NPC intracellular cholesterol transporter 2 is a small mammalian protein that helps move cholesterol out of lysosomes. The site considered here spans strands and loops, with a hydrophobic patch beside a stretch that offers backbone hydrogen bonds and a lysine.

Target sequence: MHKGQSYSVNVTFTSSTQSQSSKAVVHGIVMGVAIPFPIPEPDGCKSGISCPIEKDKTYSYLNKLPVKSEYPSIKLVVEWELKDDNDQRLFCWQIPVQIES

Starting nanobody (VHH): QVQLVESGGGLVQAGGSLRLSCAASESISSFYLVGWFRQAPGPEREFVATIRMSDGSTYYRNSVKGRFTISRDNAKNTVYLQMNNMKPEDTAVYYCAAQRILRPYSFNFVVYWGQGTQVTVSS

Co-folded model of the target and the binder:
């Protein structure tokens, strides 16, 4: 992944619960430590999901991962979670990335 | 077994300086990354600084840029954190960590941690 670019994220999942909302929480895993990785639009309901979320219904989550110039040029794992009203994971996606200039 | 031993912690007044050392039991040039993390009272360790061992590139948490410098001495198997213009919010236990890639061009990492050294900045 190159600094200054954004990369498309598309996750298809089937919800195990009903939820009025959804919130994305993203971390970079560096040396085993989760470091907050802010994204511009953390609201999953604005990211291709029609809320409220229904149990056993399939949704497509669409967003972008911005790669900022201040990020270290290293190999890491990005952990992308989408959470329901009760702070439970709707999905958890782990993405091995290498950040490059 | 890889061992990392931190030293140089202590009490310093605001505006002061302190240098931390992390001595490794193996050649530090064999690691992918060596870095410093810190944990204040509270749940989370936070990233402070890292050096990529292949080329010496350094990366810092925004709040410490311009005040802290990570460096290495391959001959002494030691990585340093020079902390200048210290502030009360820098008070924490500082941990040295080292990461090795188990296979070339892979994401199979092993991480080693030191025991930590206390740094206290009085106002």

Residues are numbered sequentially along each chain, without an antibody numbering scheme. All structures and outcomes were computed rather than measured.

In the starting model, the binder's L33, F37, Q99 and V111 gathered around target M31, while its framework also covered target V33 and I35. Binder Y32 and R52 hydrogen-bonded to the backbone of target K75 and S73, respectively, and binder F107 lay against target K75, P96 and V97. Each step made substitutions in the running best, the top design up to that point.

After the first step, R52K and Y59W in CDR2, the predicted affinity for the target was higher. Lysine kept arginine's hydrogen bond to the backbone of target S73 and added contact with target I74. Where tyrosine had rested only on target P72, tryptophan also reached the target's V30, I35 and F37. Its larger ring plausibly buried more hydrophobic surface, though either substitution could have supplied the gain. Both were carried forward.

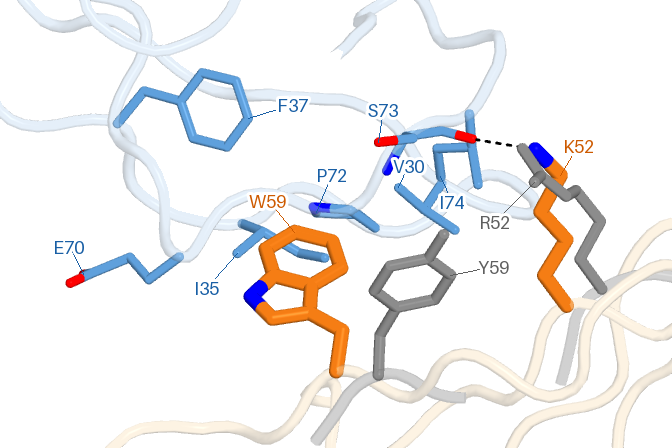
Y59W and R52K near target V30, I35, P72 and S73, with old side chains in gray, new ones in orange and target residues in blue. The close-ups each come from a single predicted structure, whose polar contacts are dashed; the description keeps to bonds found in a majority of the models.

Adopting L33A in CDR1 and F107H in CDR3 would have left the running best a far better predicted binder than the variant. Alanine scarcely reached target M31 and I74, which leucine had covered. Histidine stayed on target P96 and V97 but let go of target K75, as did binder F109. New hydrogen bonds to target K75 and Q98 appeared elsewhere, yet apparently could not make up for the lost packing.

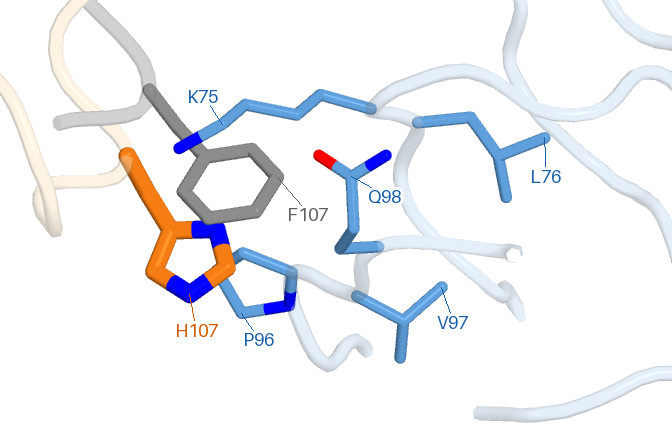
F107H beside target K75, P96, V97 and Q98.

The variant with T50L in CDR2 and Y105G in CDR3 was predicted to bind more avidly than the running best, and replaced it. Threonine had only grazed target M31, whereas leucine settled against target V30, a natural pairing of aliphatic side chains. Binder position 105 hardly met target K75 before or after. Meanwhile, binder W59 traded the target's I35 and F37 for its S73 and I74. Better packing around CDR2 is a reasonable explanation, although glycine's flexibility may also have helped CDR3.

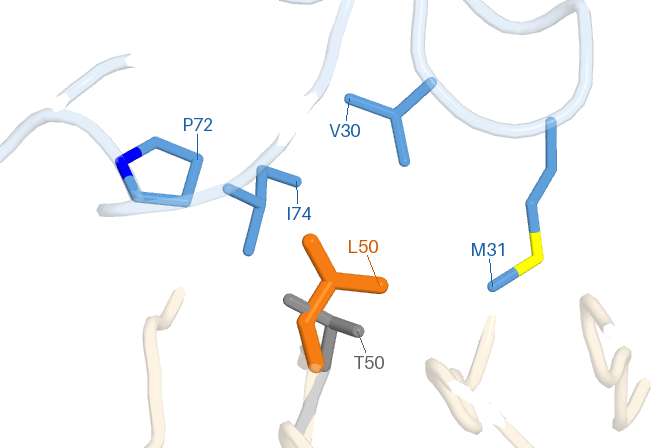
T50L among target V30, M31, P72 and I74.

For Q99I with F107Y, both in CDR3, the predicted outcome was a far looser binder, and neither was kept. Glutamine had lain against target M31, and phenylalanine against target K75, P96 and V97. The variant could not be placed reliably on the target, so no contacts could show whether the branched isoleucine or the added hydroxyl was responsible.

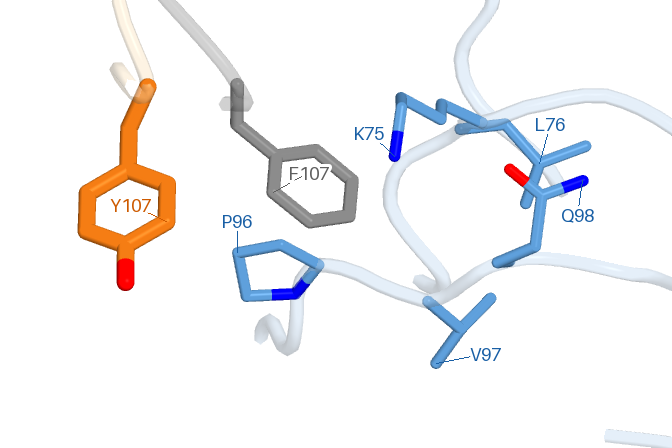
F107Y laid onto the earlier design's pose, near target K75, P96 and V97.

After W59Y and Q99L, the computed affinity was lower, and the running best stood. Tyrosine touched target Y71 and P72 and hydrogen-bonded to the backbone of target S73, but gave up tryptophan's packing against target S73 and I74. Leucine met target M31, as glutamine had. The cost could have come from the smaller ring or from losing glutamine's amide, which had bonded to the backbone of target M31 in the starting model.

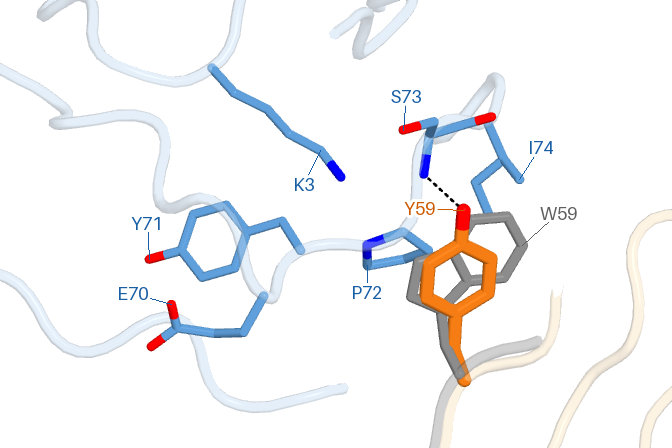
W59Y beside target Y71, P72, S73 and I74.

With A98V and I101D in CDR3, the running best was only matched as a predicted binder, so it stayed in place. Valine, like alanine, barely brushed target M31. Aspartate exchanged isoleucine's packing against target K75 for a salt bridge with the same lysine. Charged groups must shed water to pair up, which may explain why an attractive-looking interaction brought no net gain.

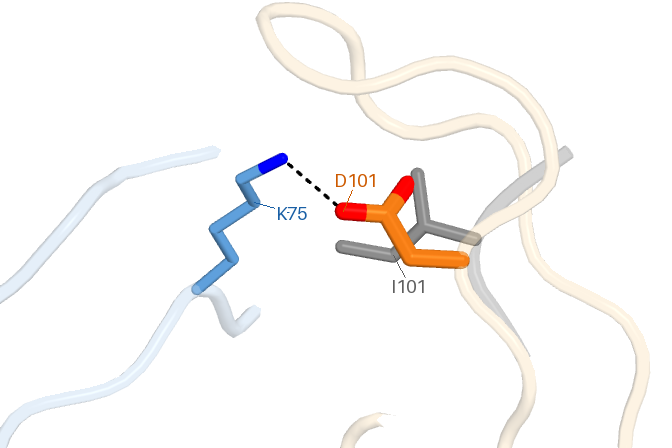
I101D next to target K75.

The variant combining K52S, G105A and V111L was expected to bind much less avidly than the running best, and was dropped. The short serine lost lysine's hydrogen bond to the backbone of target S73, and binder W59 shifted from target S73 and I74 toward target I35. Alanine remained marginal at target K75, and leucine kept valine's contact with target M31. A weakened CDR2 grip seemed the likeliest cause, despite a new bond from the backbone of binder P104 to target K75.

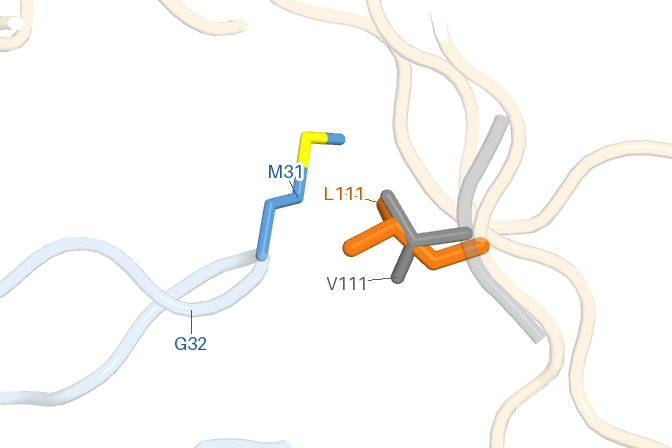
V111L beside target M31 and G32.

The step pairing Y32M in CDR1 with A98M gave a looser binder in the model and was not kept. Tyrosine had nestled against target I74 and K75 while hydrogen-bonding to the latter's backbone. Methionine, with neither ring nor hydroxyl, found no lasting contact there, and the extra length at binder position 98 still hardly engaged target M31. Binder W59 again left target S73 and I74 for target I35, so the damage may have extended beyond the missing tyrosine.

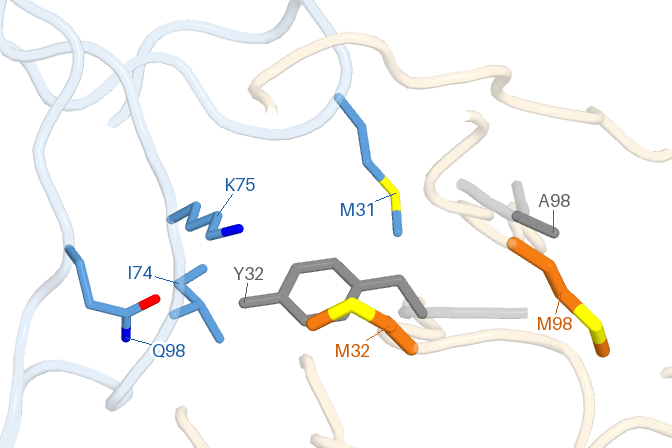
Y32M and A98M with target M31, I74, K75 and Q98.

After W59Y and V111L, the modelled affinity was lower, and both were discarded. Tyrosine held only target P72, leaving target S73 and I74, and binder L50 came away from target V30. Leucine at binder position 111 still touched target M31. W59Y had now lost with two different partners, which suggested that this target loop suited the broader tryptophan, although neither step isolated it.

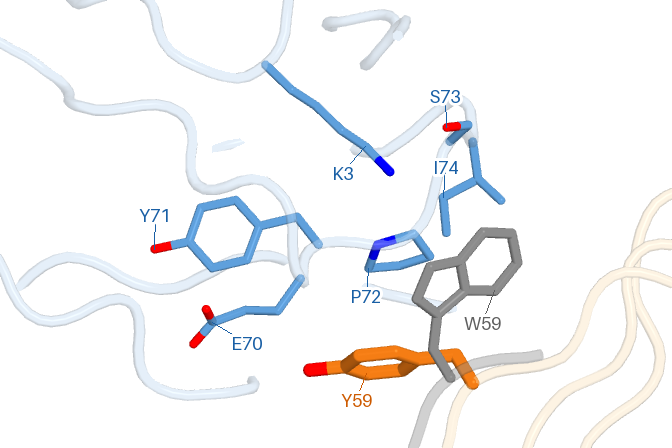
W59Y and the target loop from E70 to I74.

Had Y32D and G35N in CDR1 gone ahead with A98S, the running best would have been by far the better predicted binder. Aspartate kept none of tyrosine's hold on target I74 and K75, even with a charge opposite to the lysine's. Asparagine reached target M31 more fully than glycine had, while serine stayed peripheral. Elsewhere, binder L33 lost target I74 and binder L50 lost target V30. These losses apparently outweighed fresh contacts along the target loop, including binder W59 on target E70 and Y71.

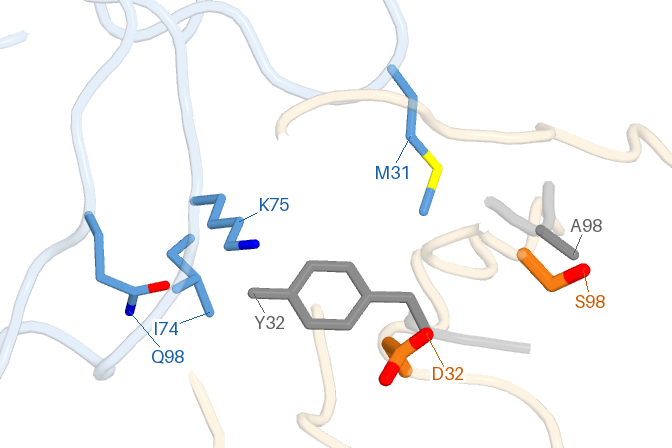
Y32D and A98S with target M31, I74, K75 and Q98.

The CDR3 variant A97L, Q99M and I101Q was predicted to bind far less avidly than the running best, and was set aside. Beforehand, alanine had skimmed target M31, glutamine had pressed against it, and isoleucine had leaned on target K75. No trustworthy arrangement of the new complex emerged, so the contacts left this result unexplained.

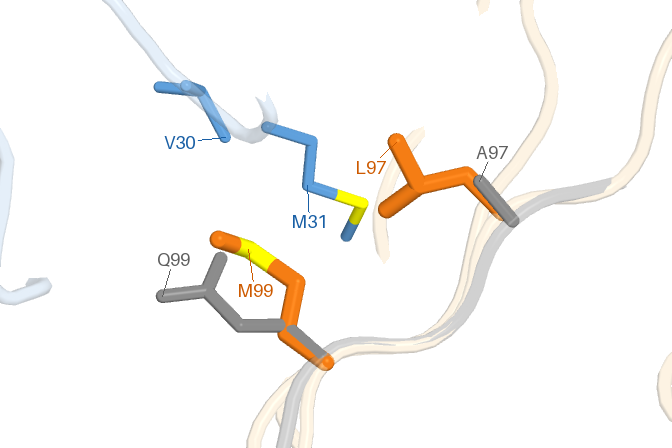
Q99M and A97L laid onto the earlier design's pose, near target V30 and M31.

For L50M with A97I, the computed result was a looser binder, and the running best was unchanged. Methionine kept leucine's contact with target V30 and added target M31 and P72, while isoleucine closed in on target M31. Further contacts appeared, including a hydrogen bond from binder Q99 to the backbone of target M31. These gains did not explain the loss. Crowding was one possibility, since touching more of a target need not mean fitting it better.

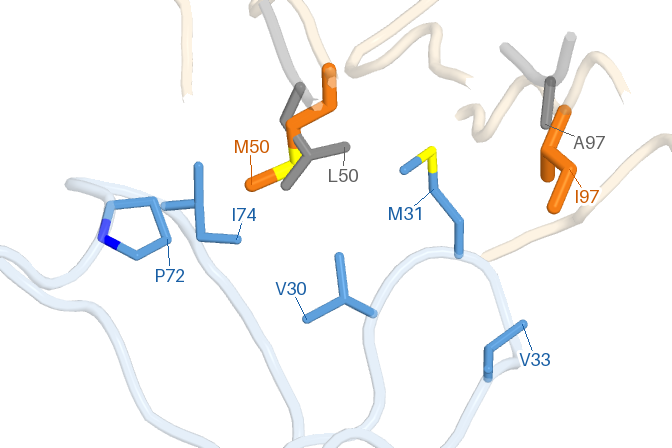
L50M and A97I among target V30, M31, V33 and P72.

After Y32H and V34P in CDR1, together with V111A, the predicted affinity was lower, and none was retained. Histidine, though aromatic, failed to keep tyrosine's contacts with target I74 and K75. Proline lost valine's faint touch on target M31 and, lacking a backbone NH, may have disturbed the local fold. Alanine at binder position 111 still reached target M31.

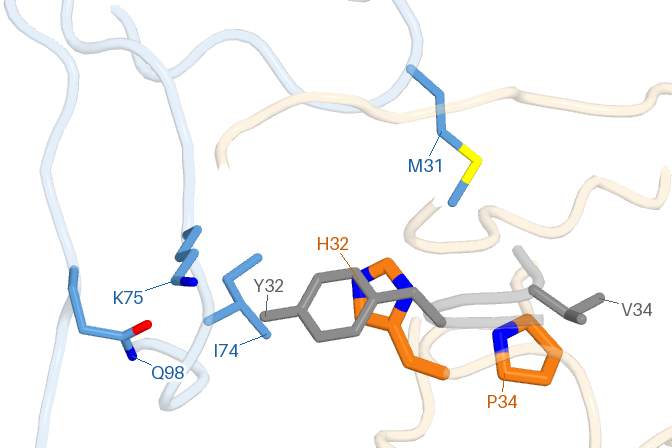
Y32H and V34P with target M31, I74, K75 and Q98.

With V34M, K52R and V111A, the running best was outperformed as a predicted binder, and all three were carried forward. The substituted positions changed little at the interface: methionine only skirted target M31, the restored arginine kept the bond to the backbone of target S73, and alanine stayed on target M31. The new contacts came from the binder's framework, where R45 met target V33 and W113 met target M31. The smaller alanine may have made room for them, but they had not appeared with V111A in the previous step, so the credit belonged to the combination.

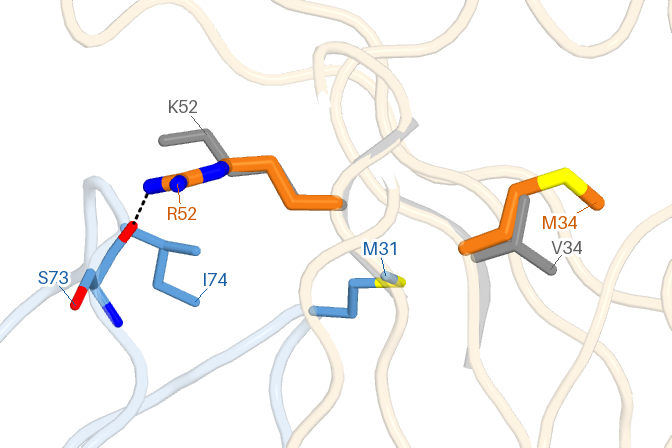
K52R and V34M with target M31, S73 and I74.

The Y32W and F107S variant was expected to bind much less avidly than this new running best, and was rejected. Tryptophan touched target K75 but lacked tyrosine's backbone hydrogen bond and its contact with target I74. Serine abandoned the surface that phenylalanine had covered on target K75, P96 and V97, and the backbone of binder S106 lost its bond to target K75. Dismantling so much around one lysine probably accounted for the large drop.

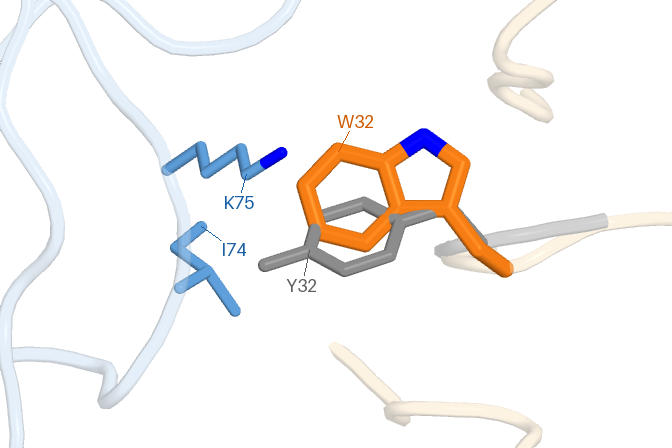
Y32W beside target I74 and K75.

The step combining Q99L and S106E in CDR3 produced a far looser binder in the model and went no further. Leucine preserved contact with target M31, though binder A111 lost its own. Glutamate might have looked like a partner for target K75, but it barely reached the lysine, and the backbone hydrogen bond made by serine disappeared. The shape of CDR3 may have mattered more here than complementary charge.

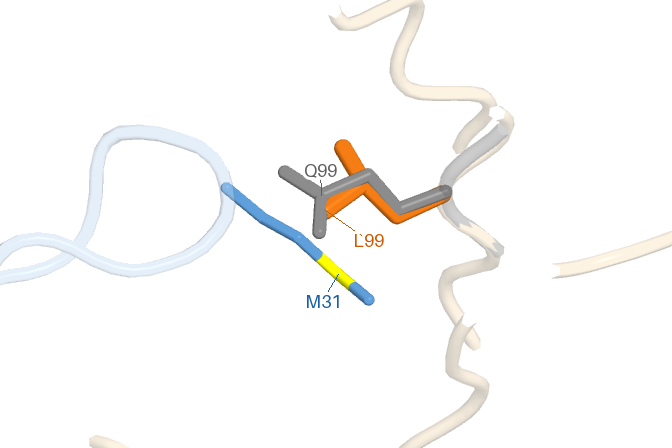
Q99L next to target M31.

After Y32W, W59F and S106R, the computed affinity was much lower, and the running best held. Tryptophan at binder position 32 covered target I74 and K75 but again missed the backbone hydrogen bond. Phenylalanine retained target P72 and S73 without reaching target I74. Arginine made no stable contact, forfeiting serine's bond to target K75, whose like charge may have repelled it. Any of the three could have contributed.

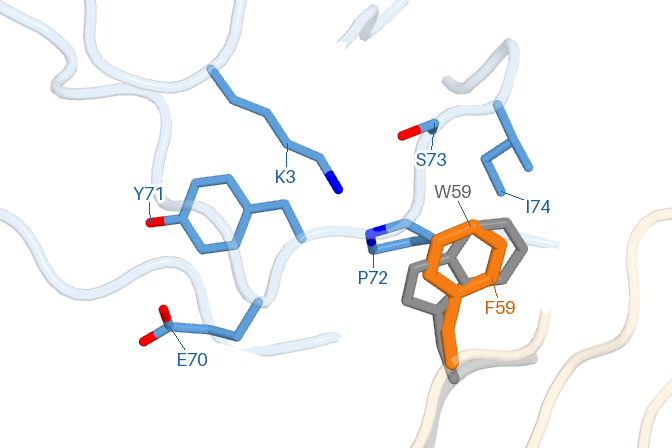
W59F beside target Y71, P72, S73 and I74.

The best design overall came from the V34M, K52R and V111A step. It differed from the start by V34M, T50L, Y59W, Y105G and V111A, position 52 having returned to arginine. It was predicted to bind far better than the starting nanobody, and its interface was modelled with confidence.

Final sequence: QVQLVESGGGLVQAGGSLRLSCAASESISSFYLMGWFRQAPGPEREFVALIRMSDGSTWYRNSVKGRFTISRDNAKNTVYLQMNNMKPEDTAVYYCAAQRILRPGSFNFVAYWGQGTQVTVSS

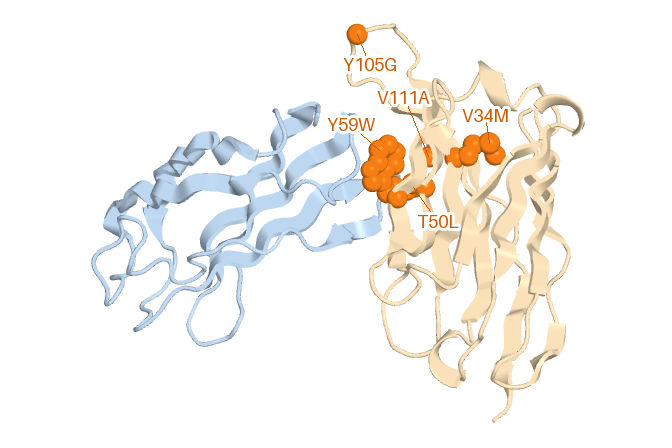
The final complex, with the target in pale blue, the binder in pale orange and side chains that differ from the start as orange spheres.

Because substitutions always came in groups, the preferences of single positions remain inferences. The predictions favored a binder that surrounded target V30, M31, V33 and I35 with largely hydrophobic side chains: L33, L50 and the framework aromatics F37, F47 and W113, assisted by R45. Near target M31, they favored glutamine at binder position 99 and a small residue at 111. Along the target stretch from P72 to K75, they favored tryptophan at binder position 59, a long hydrogen-bond donor such as arginine or lysine at 52, and tyrosine at 32, which combined packing with a bond to the target backbone. Binder I101, S106, F107 and F109 completed the setting for target K75, with the F107 ring extending over target P96 and V97.

The predictions went against every variant that replaced binder Y32, W59 or F107, made Q99 hydrophobic, put leucine at 111, or cut positions 33 or 52 down to a small residue. Acidic side chains near target K75 brought no predicted gain, and neither did extra bulk at binder positions 97 and 98. The favored binder fitted the hydrophobic patch closely while keeping its hydrogen bonds to the backbone of target S73 and K75.